# Tuning an antibody Fv against KaiC

The target is the circadian clock protein kinase KaiC from Clostridia, possibly a single domain of it.

Target sequence: MLNGGLPEGTITIISGGTGTGKTTFALKFLLEGAEKGEKGLLLSFEEPLAQIKSNAHYLGWELERYLKNGLLDIKFISPIELDVDKHAFEIMDMIEKNNVERFVIDSISSFESSVSDIQKYKDYLWAIAQELKRRHITTIFTALNERK

Starting Fv: VH: EVQLQQSGPELVQPGASVKISCKTSGYVKRPPVRHWVKQSHGKSLEWIGGIVYRLGLASYKQSFKDKATLTVDKSSSTAYMELNSLTSEDSAVYYCATVKDKYWGQGTLVTVSA VL: DILLTQSPAILSVSPGERVSFSCRASQSVDNYQHWFQQRINGSPRLLIEYAGILASGIPSRFSGSGSGTDFTLTINSVESEDIADYYCQQNWGGDLTFGSGTKLEIK

Here is the predicted structure of the unmutated complex.
Amino acid sequence: MLNGGLPEGTITIISGGTGTGKTTFALKFLLEGAEKGEKGLLLSFEEPLAQIKSNAHYLGWELERYLKNGLLDIKFISPIELDVDKHAFEIMDMIEKNNVERFVIDSISSFESSVSDIQKYKDYLWAIAQELKRRHITTIFTALNERK
Amino acid sequence: EVQLQQSGPELVQPGASVKISCKTSGYVKRPPVRHWVKQSHGKSLEWIGGIVYRLGLASYKQSFKDKATLTVDKSSSTAYMELNSLTSEDSAVYYCATVKDKYWGQGTLVTVSA
Amino acid sequence: DILLTQSPAILSVSPGERVSFSCRASQSVDNYQHWFQQRINGSPRLLIEYAGILASGIPSRFSGSGSGTDFTLTINSVESEDIADYYCQQNWGGDLTFGSGTKLEIK
Repeated sequence: MLNGGLPEGTITIISGGTGTGKTTFALKFLLEGAEKGEKGLLLSFEEPLAQIKSNAHYLGWELERYLKNGLLDIKFISPIELDVDKHAFEIMDMIEKNNVERFVIDSISSFESSVSDIQKYKDYLWAIAQELKRRHITTIFTALNERK
Repeated sequence: EVQLQQSGPELVQPGASVKISCKTSGYVKRPPVRHWVKQSHGKSLEWIGGIVYRLGLASYKQSFKDKATLTVDKSSSTAYMELNSLTSEDSAVYYCATVKDKYWGQGTLVTVSA
Repeated sequence: DILLTQSPAILSVSPGERVSFSCRASQSVDNYQHWFQQRINGSPRLLIEYAGILASGIPSRFSGSGSGTDFTLTINSVESEDIADYYCQQNWGGDLTFGSGTKLEIK
């Protein structure tokens, strides 16, 4: 699994209950990329940026350095009243404009639970996943107790 | 090296529709999101919406959701915007833009006759 | 929605003068702020990207600064070819938002 990192251009789903370290693992994956000069993007439906920074600081990780030099970008999206079309568009726009090489959604379960049209969500997630593979972007999706 | 070429000016009657094309030429490593922007005479630029090229996934500014329809033709690298139910307030220059907003088309003048 | 406020609406200066354009965002856009020039009958032209990076082919007399909510475009020594409208833009999210523009006039 961590062969110096995940296989390039693949999508890995990490499932588990709340508090199982999914976010921590995904963040470490992005930080390892940043050490290699690979631009990372974290899309969080779980925690605001301030909380993610606080957790990383507690763990002794140099999150702020990479945010400042542009090798890491973190966006929090509130999971309440999500417009699926808008957020799917924003995901792809962010990936394009930042030349992203490593991508994380934390979590696809929270994204799913926040939408009114589940079939549209699944169609968009599938389409996003195919585009990420075509672009050779190494990706982690975290999920609660369910495999995607 | 990347160029966006838009279709030519349109003179149309109220109530009609118009479809504007925006063709990308040149190499783009990652397929670009196409943004569409309205500029009425003497006024600022107003975002209409954008479309993800390979997915056909569009997002619109709320005020344009019932006015504009964005589509793409992947085989020709062409994005389209259709404006419906035209009124004089739709008379403007319309631009397409892509790739970090660095590349802009030349603009398409739409004039809705009185 | 993120509102961009540009001021002033019109700047009138003599050739060779230093001029600055102001843009304020209603909420932080980090460094996802850009400056465009639009000459009469022209398409918008990128001058500064990501608040402070000079775009390719743009003369070095143009510079940008700022982050978060407050951004400034500066022309160190205005030339007659700089007569144009100048727009602040943000693309922090998927939407583009533009300021109302500042018109530069040369006395």

The site is mostly helical. A hydrophobic patch of A88, F89, M92 and Y124 meets the heavy chain, flanked by charged residues such as D93, E96, E131 and R134. The light chain gathers around K97.

Antibody residues carry H: or L: for their chain, and target residues have no prefix. Numbering is sequential along each chain. Structures are modelled, and each mutation's effect is inferred from the predicted interface, with nothing measured. Every round is compared with the best design so far, called the reference.

## Round 1: L:Y32R

What happens when this CDR-L1 tyrosine becomes arginine?

Result: Predicted binding is about the same, and the reference stays. Tyrosine hydrogen-bonds to D73 and N98 and rests against K97 and N98. Arginine replaces these contacts with a salt bridge to D73, apparently an even trade.

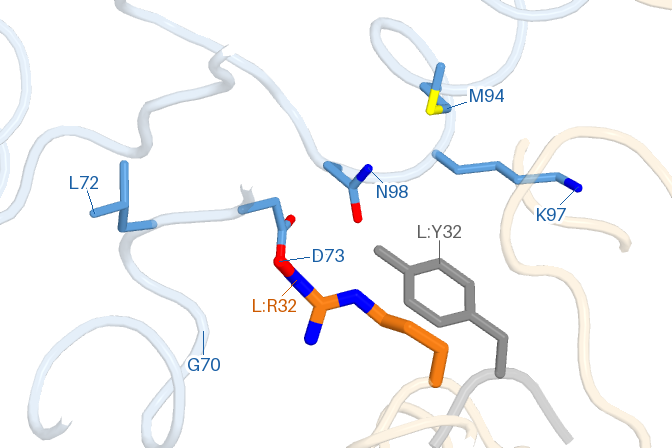
L:Y32R near D73, K97 and N98, with the old side chain gray, the new one orange and target residues blue. The close-ups each come from a single predicted structure, whose polar contacts are dashed; the discussion ignores those that don't recur across predictions.

## Round 2: L:Y32L

How does leucine fare at the same position?

Result: The calculation disfavors it, so tyrosine remains. The variant cannot be placed reliably, but leucine's side chain can form neither hydrogen bonds nor a salt bridge. Both rounds suggest that D73 needs a polar partner.

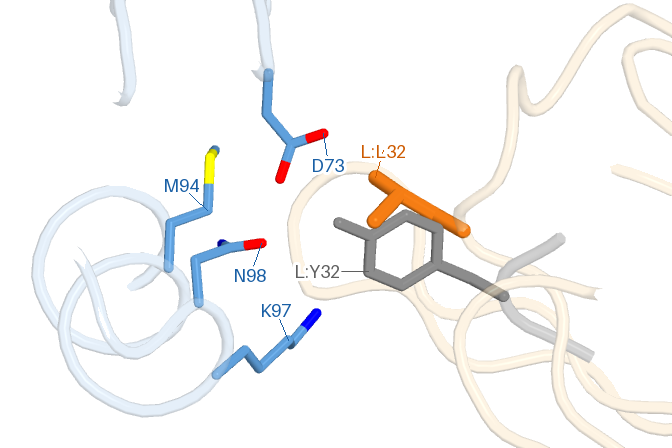
L:Y32L with D73, M94, K97 and N98.

## Round 3: H:V99R

What does a positive charge do at this CDR-H3 position?

Result: The variant is predicted to bind more weakly and is dropped. Valine only grazes E96. Arginine could complement that acid but may be too bulky here; the modelled complex is too uncertain to tell.

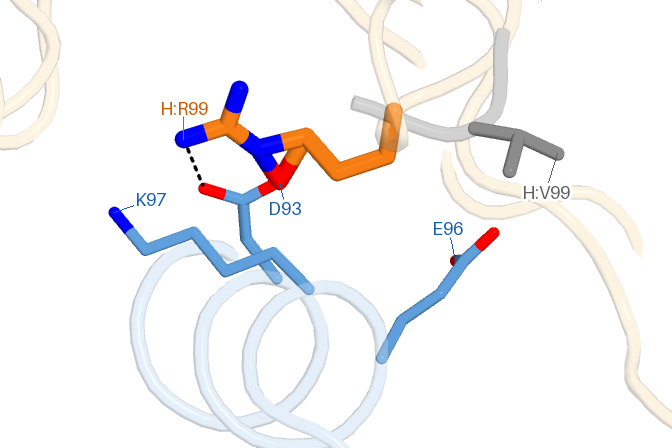
H:V99R with D93, E96 and K97.

## Round 4: H:K100Y + L:G94M

What if CDR-H3 gains a ring and CDR-L3 a methionine?

Result: The pair is disfavored by the calculation and set aside. H:K100 lies against K97, while L:G94 skims F89, E90 and D93. Crowding is plausible, but without a dependable structure or separate trials, neither mutation can be blamed.

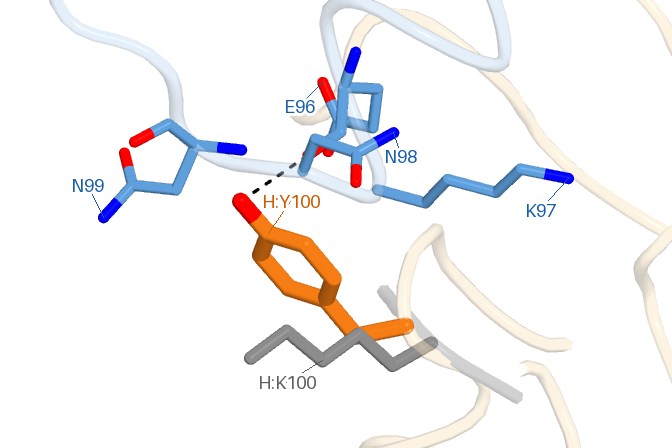
H:K100Y with E96, K97, N98 and N99.

## Round 5: L:G93A + L:D95P

How does CDR-L3 respond to a stiffer backbone?

Result: Predicted binding weakens, and the reference holds. L:G93 makes a backbone hydrogen bond to K97, and L:D95 brushes K86. The new contacts are uncertain, though alanine or proline might restrict a loop shape that suits K97.

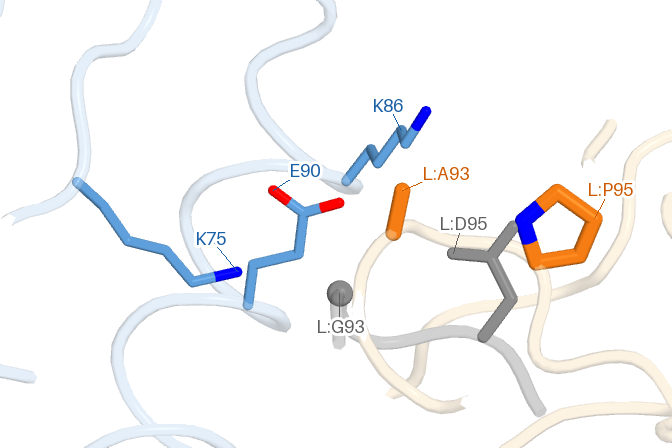
L:G93A + L:D95P laid onto the earlier design's pose, with K75, K86 and E90.

## Round 6: H:P32S

What comes of replacing this CDR-H1 proline with serine?

Result: The calculation favors it, making it the new reference. Proline hardly reaches E96, whereas serine hydrogen-bonds to it, a natural pairing of donor and acid. Framework residue H:K65 also gains a salt bridge to D83, and both contacts may contribute.

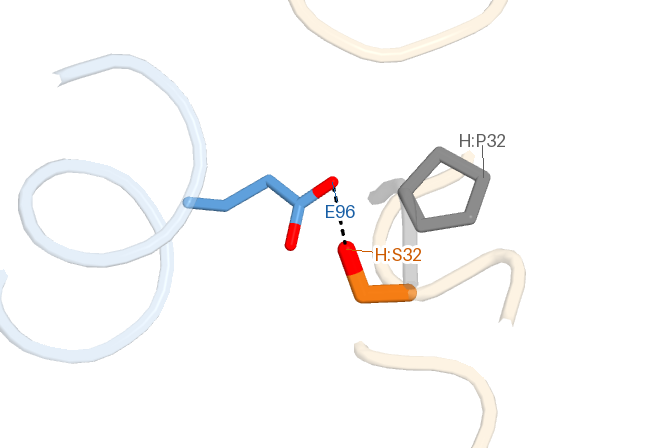
H:P32S with E96.

## Round 7: H:L57H

How does histidine compare with leucine in CDR-H2?

Result: It is predicted to bind far more weakly, so leucine stays. Leucine nestles against D85, A88, F89 and Y124. The variant has no trustworthy placement, but a polar ring probably suits this largely hydrophobic surface poorly.

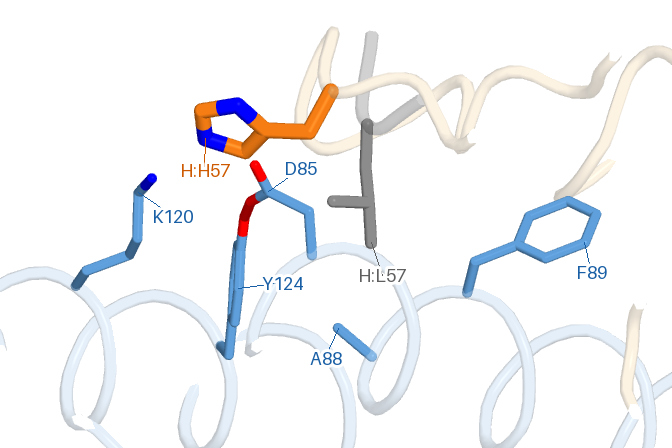
H:L57H with D85, A88, F89 and Y124.

## Round 8: H:S59N

What about an amide in place of a nearby CDR-H2 hydroxyl?

Result: Asparagine is disfavored by the calculation and discarded. Both residues sit against F89, so the contacts do not explain the difference.

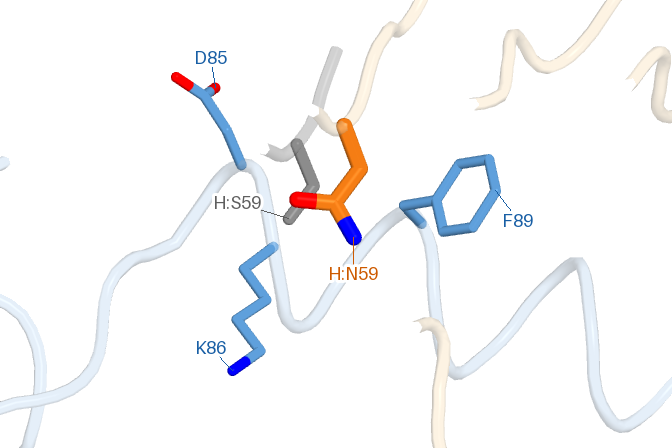
H:S59N with D85, K86 and F89.

## Round 9: H:V33I

What does one extra carbon do in CDR-H1?

Result: This design is predicted to bind more tightly and becomes the reference. In the previous reference, valine lies against F89 alone. Isoleucine also reaches D93 and E96, probably filling the space along the helix more fully.

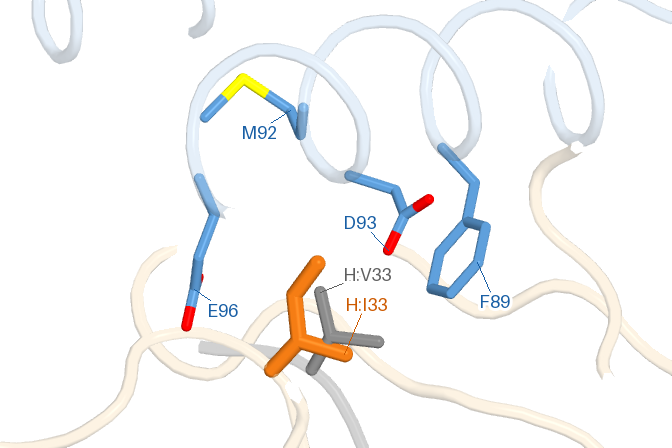
H:V33I with F89, M92, D93 and E96.

## Round 10: H:L57Y + L:W92D

What if CDR-H2 gains an aromatic ring while CDR-L3 swaps one for an acid?

Result: The calculation disfavors the pair, and neither is kept. H:Y57 retains D85, A88 and Y124 but loses F89. L:D92 turns tryptophan's packing against K75 into a salt bridge. Some heavy-chain contacts appear elsewhere, but L:G93 loses its hydrogen bond to K97. The losses may outweigh the gains, though the mutations' effects cannot be separated.

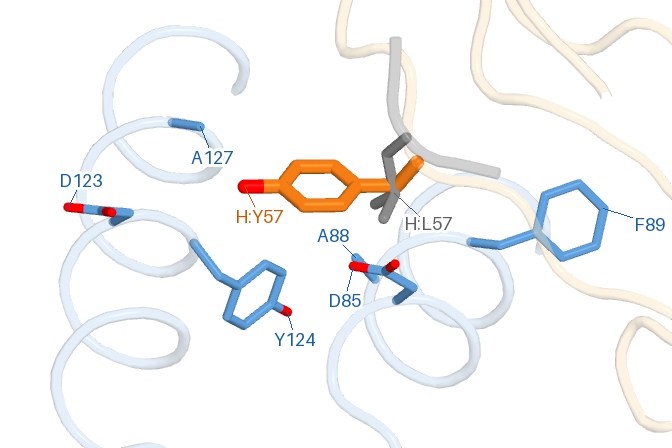
H:L57Y with D85, A88, F89 and Y124.

## Round 11: L:N91G + L:G94S

What follows from moving a glycine within CDR-L3?

Result: Weaker binding is predicted, leaving the reference unchanged. L:G91 lacks asparagine's backbone hydrogen bond to K97, while L:S94 meets E90 more closely than glycine does. Elsewhere, H:K100 gains contact with K97, but H:L55 loses M92 and the H:K65 salt bridge disappears. Any of these losses could matter.

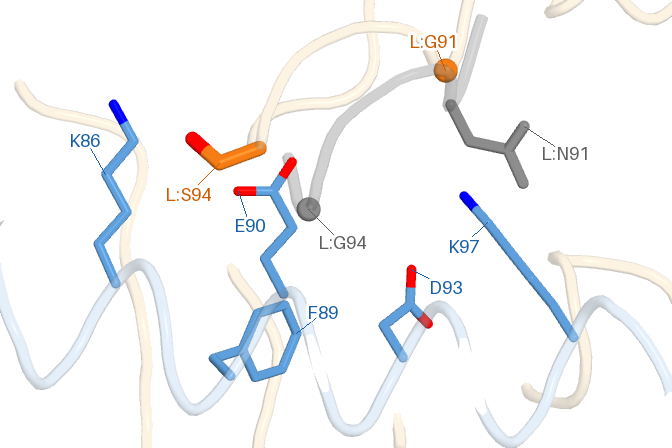
L:N91G + L:G94S with F89, E90, D93 and K97.

## Round 12: H:V99T + L:D95E

How do two conservative swaps in CDR-H3 and CDR-L3 play out?

Result: The calculation shows no clear preference, so the reference stands. Valine only skims D93 and K97, whereas threonine settles against E96 and K97. Neither acid at L:95 holds a steady target contact.

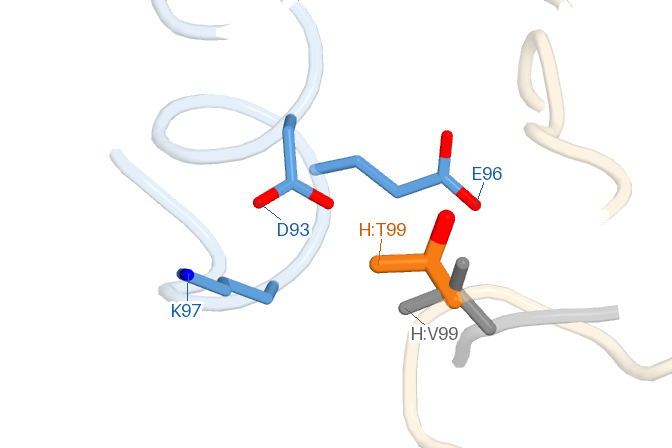
H:V99T with D93, E96 and K97.

## Round 13: H:Y53P + H:V99T

What if that threonine comes with a CDR-H2 proline instead?

Result: Tighter binding is predicted, and both mutations enter the reference. Threonine, similar in size to valine, now hydrogen-bonds to D93 and rests against E96. H:R30 gains a salt bridge to E131, and H:K100 meets K97. Neither residue at H:53 steadily touches the target. Proline might act through loop shape, but neither mutation is tested alone.

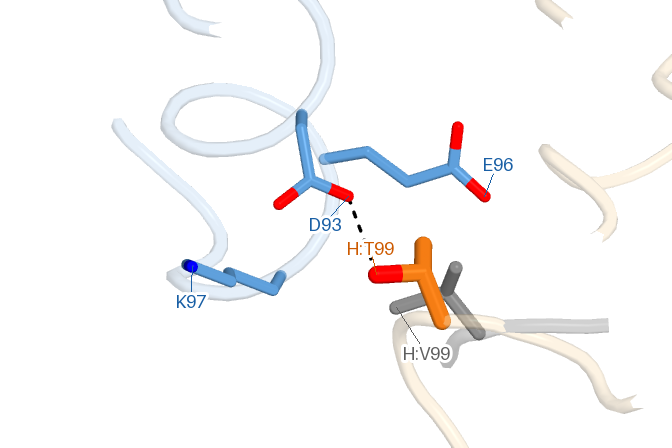
H:V99T beside D93, E96 and K97.

## Round 14: H:R30N + L:N31K

What happens when CDR-H1 loses a positive charge and CDR-L1 gains one?

Result: Predicted binding hardly moves, and the pair is not adopted. H:N30 gives up the E131 salt bridge but escapes the like charge of R135 and hydrogen-bonds to R134, changes that may cancel. L:K31 just brushes K68, where asparagine has no steady contact. Meanwhile, H:K100 shifts from K97 to E96, and L:W92 gains a backbone hydrogen bond to K97.

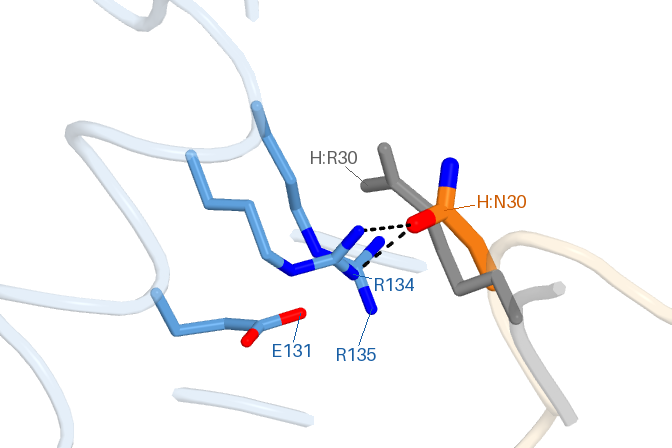
H:R30N with E131, R134 and R135.

## The final design: H:P32S + H:V33I + H:Y53P + H:V99T

The best design comes from round 13. It is predicted to bind far more tightly than the start, with moderate confidence in the modelled interface.

Final Fv: VH: EVQLQQSGPELVQPGASVKISCKTSGYVKRPSIRHWVKQSHGKSLEWIGGIVPRLGLASYKQSFKDKATLTVDKSSSTAYMELNSLTSEDSAVYYCATTKDKYWGQGTLVTVSA VL: DILLTQSPAILSVSPGERVSFSCRASQSVDNYQHWFQQRINGSPRLLIEYAGILASGIPSRFSGSGSGTDFTLTINSVESEDIADYYCQQNWGGDLTFGSGTKLEIK

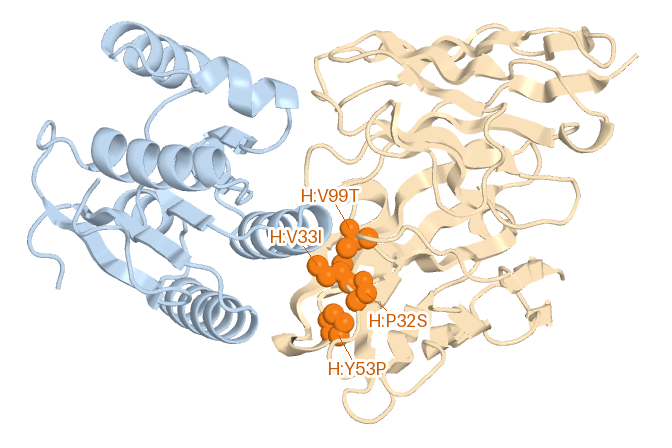
The whole final complex, with the target pale blue, the binder pale orange and side chains that differ from the start as orange spheres.

## What KaiC wants from a binder

The predictions favor aliphatic side chains around F89, supplied by H:I33, H:V52 and H:L57, with serine retained at H:59. Beside the acids E96 and D93, they favor small hydrogen-bond donors: H:S32 and, in company with H:P53, H:T99.

On the light chain, the favored designs offer D73 a polar partner at L:32 and hold K97 through backbone hydrogen bonds involving L:N91 and L:G93.

The calculations argue most strongly against histidine at H:57, and also against leucine at L:32, arginine at H:99 and asparagine at H:59. Every pair that alters L:91 through L:94 is disfavored too, so that stretch seems best preserved. A new salt bridge brings no predicted gain in the variants where it replaces an aromatic contact.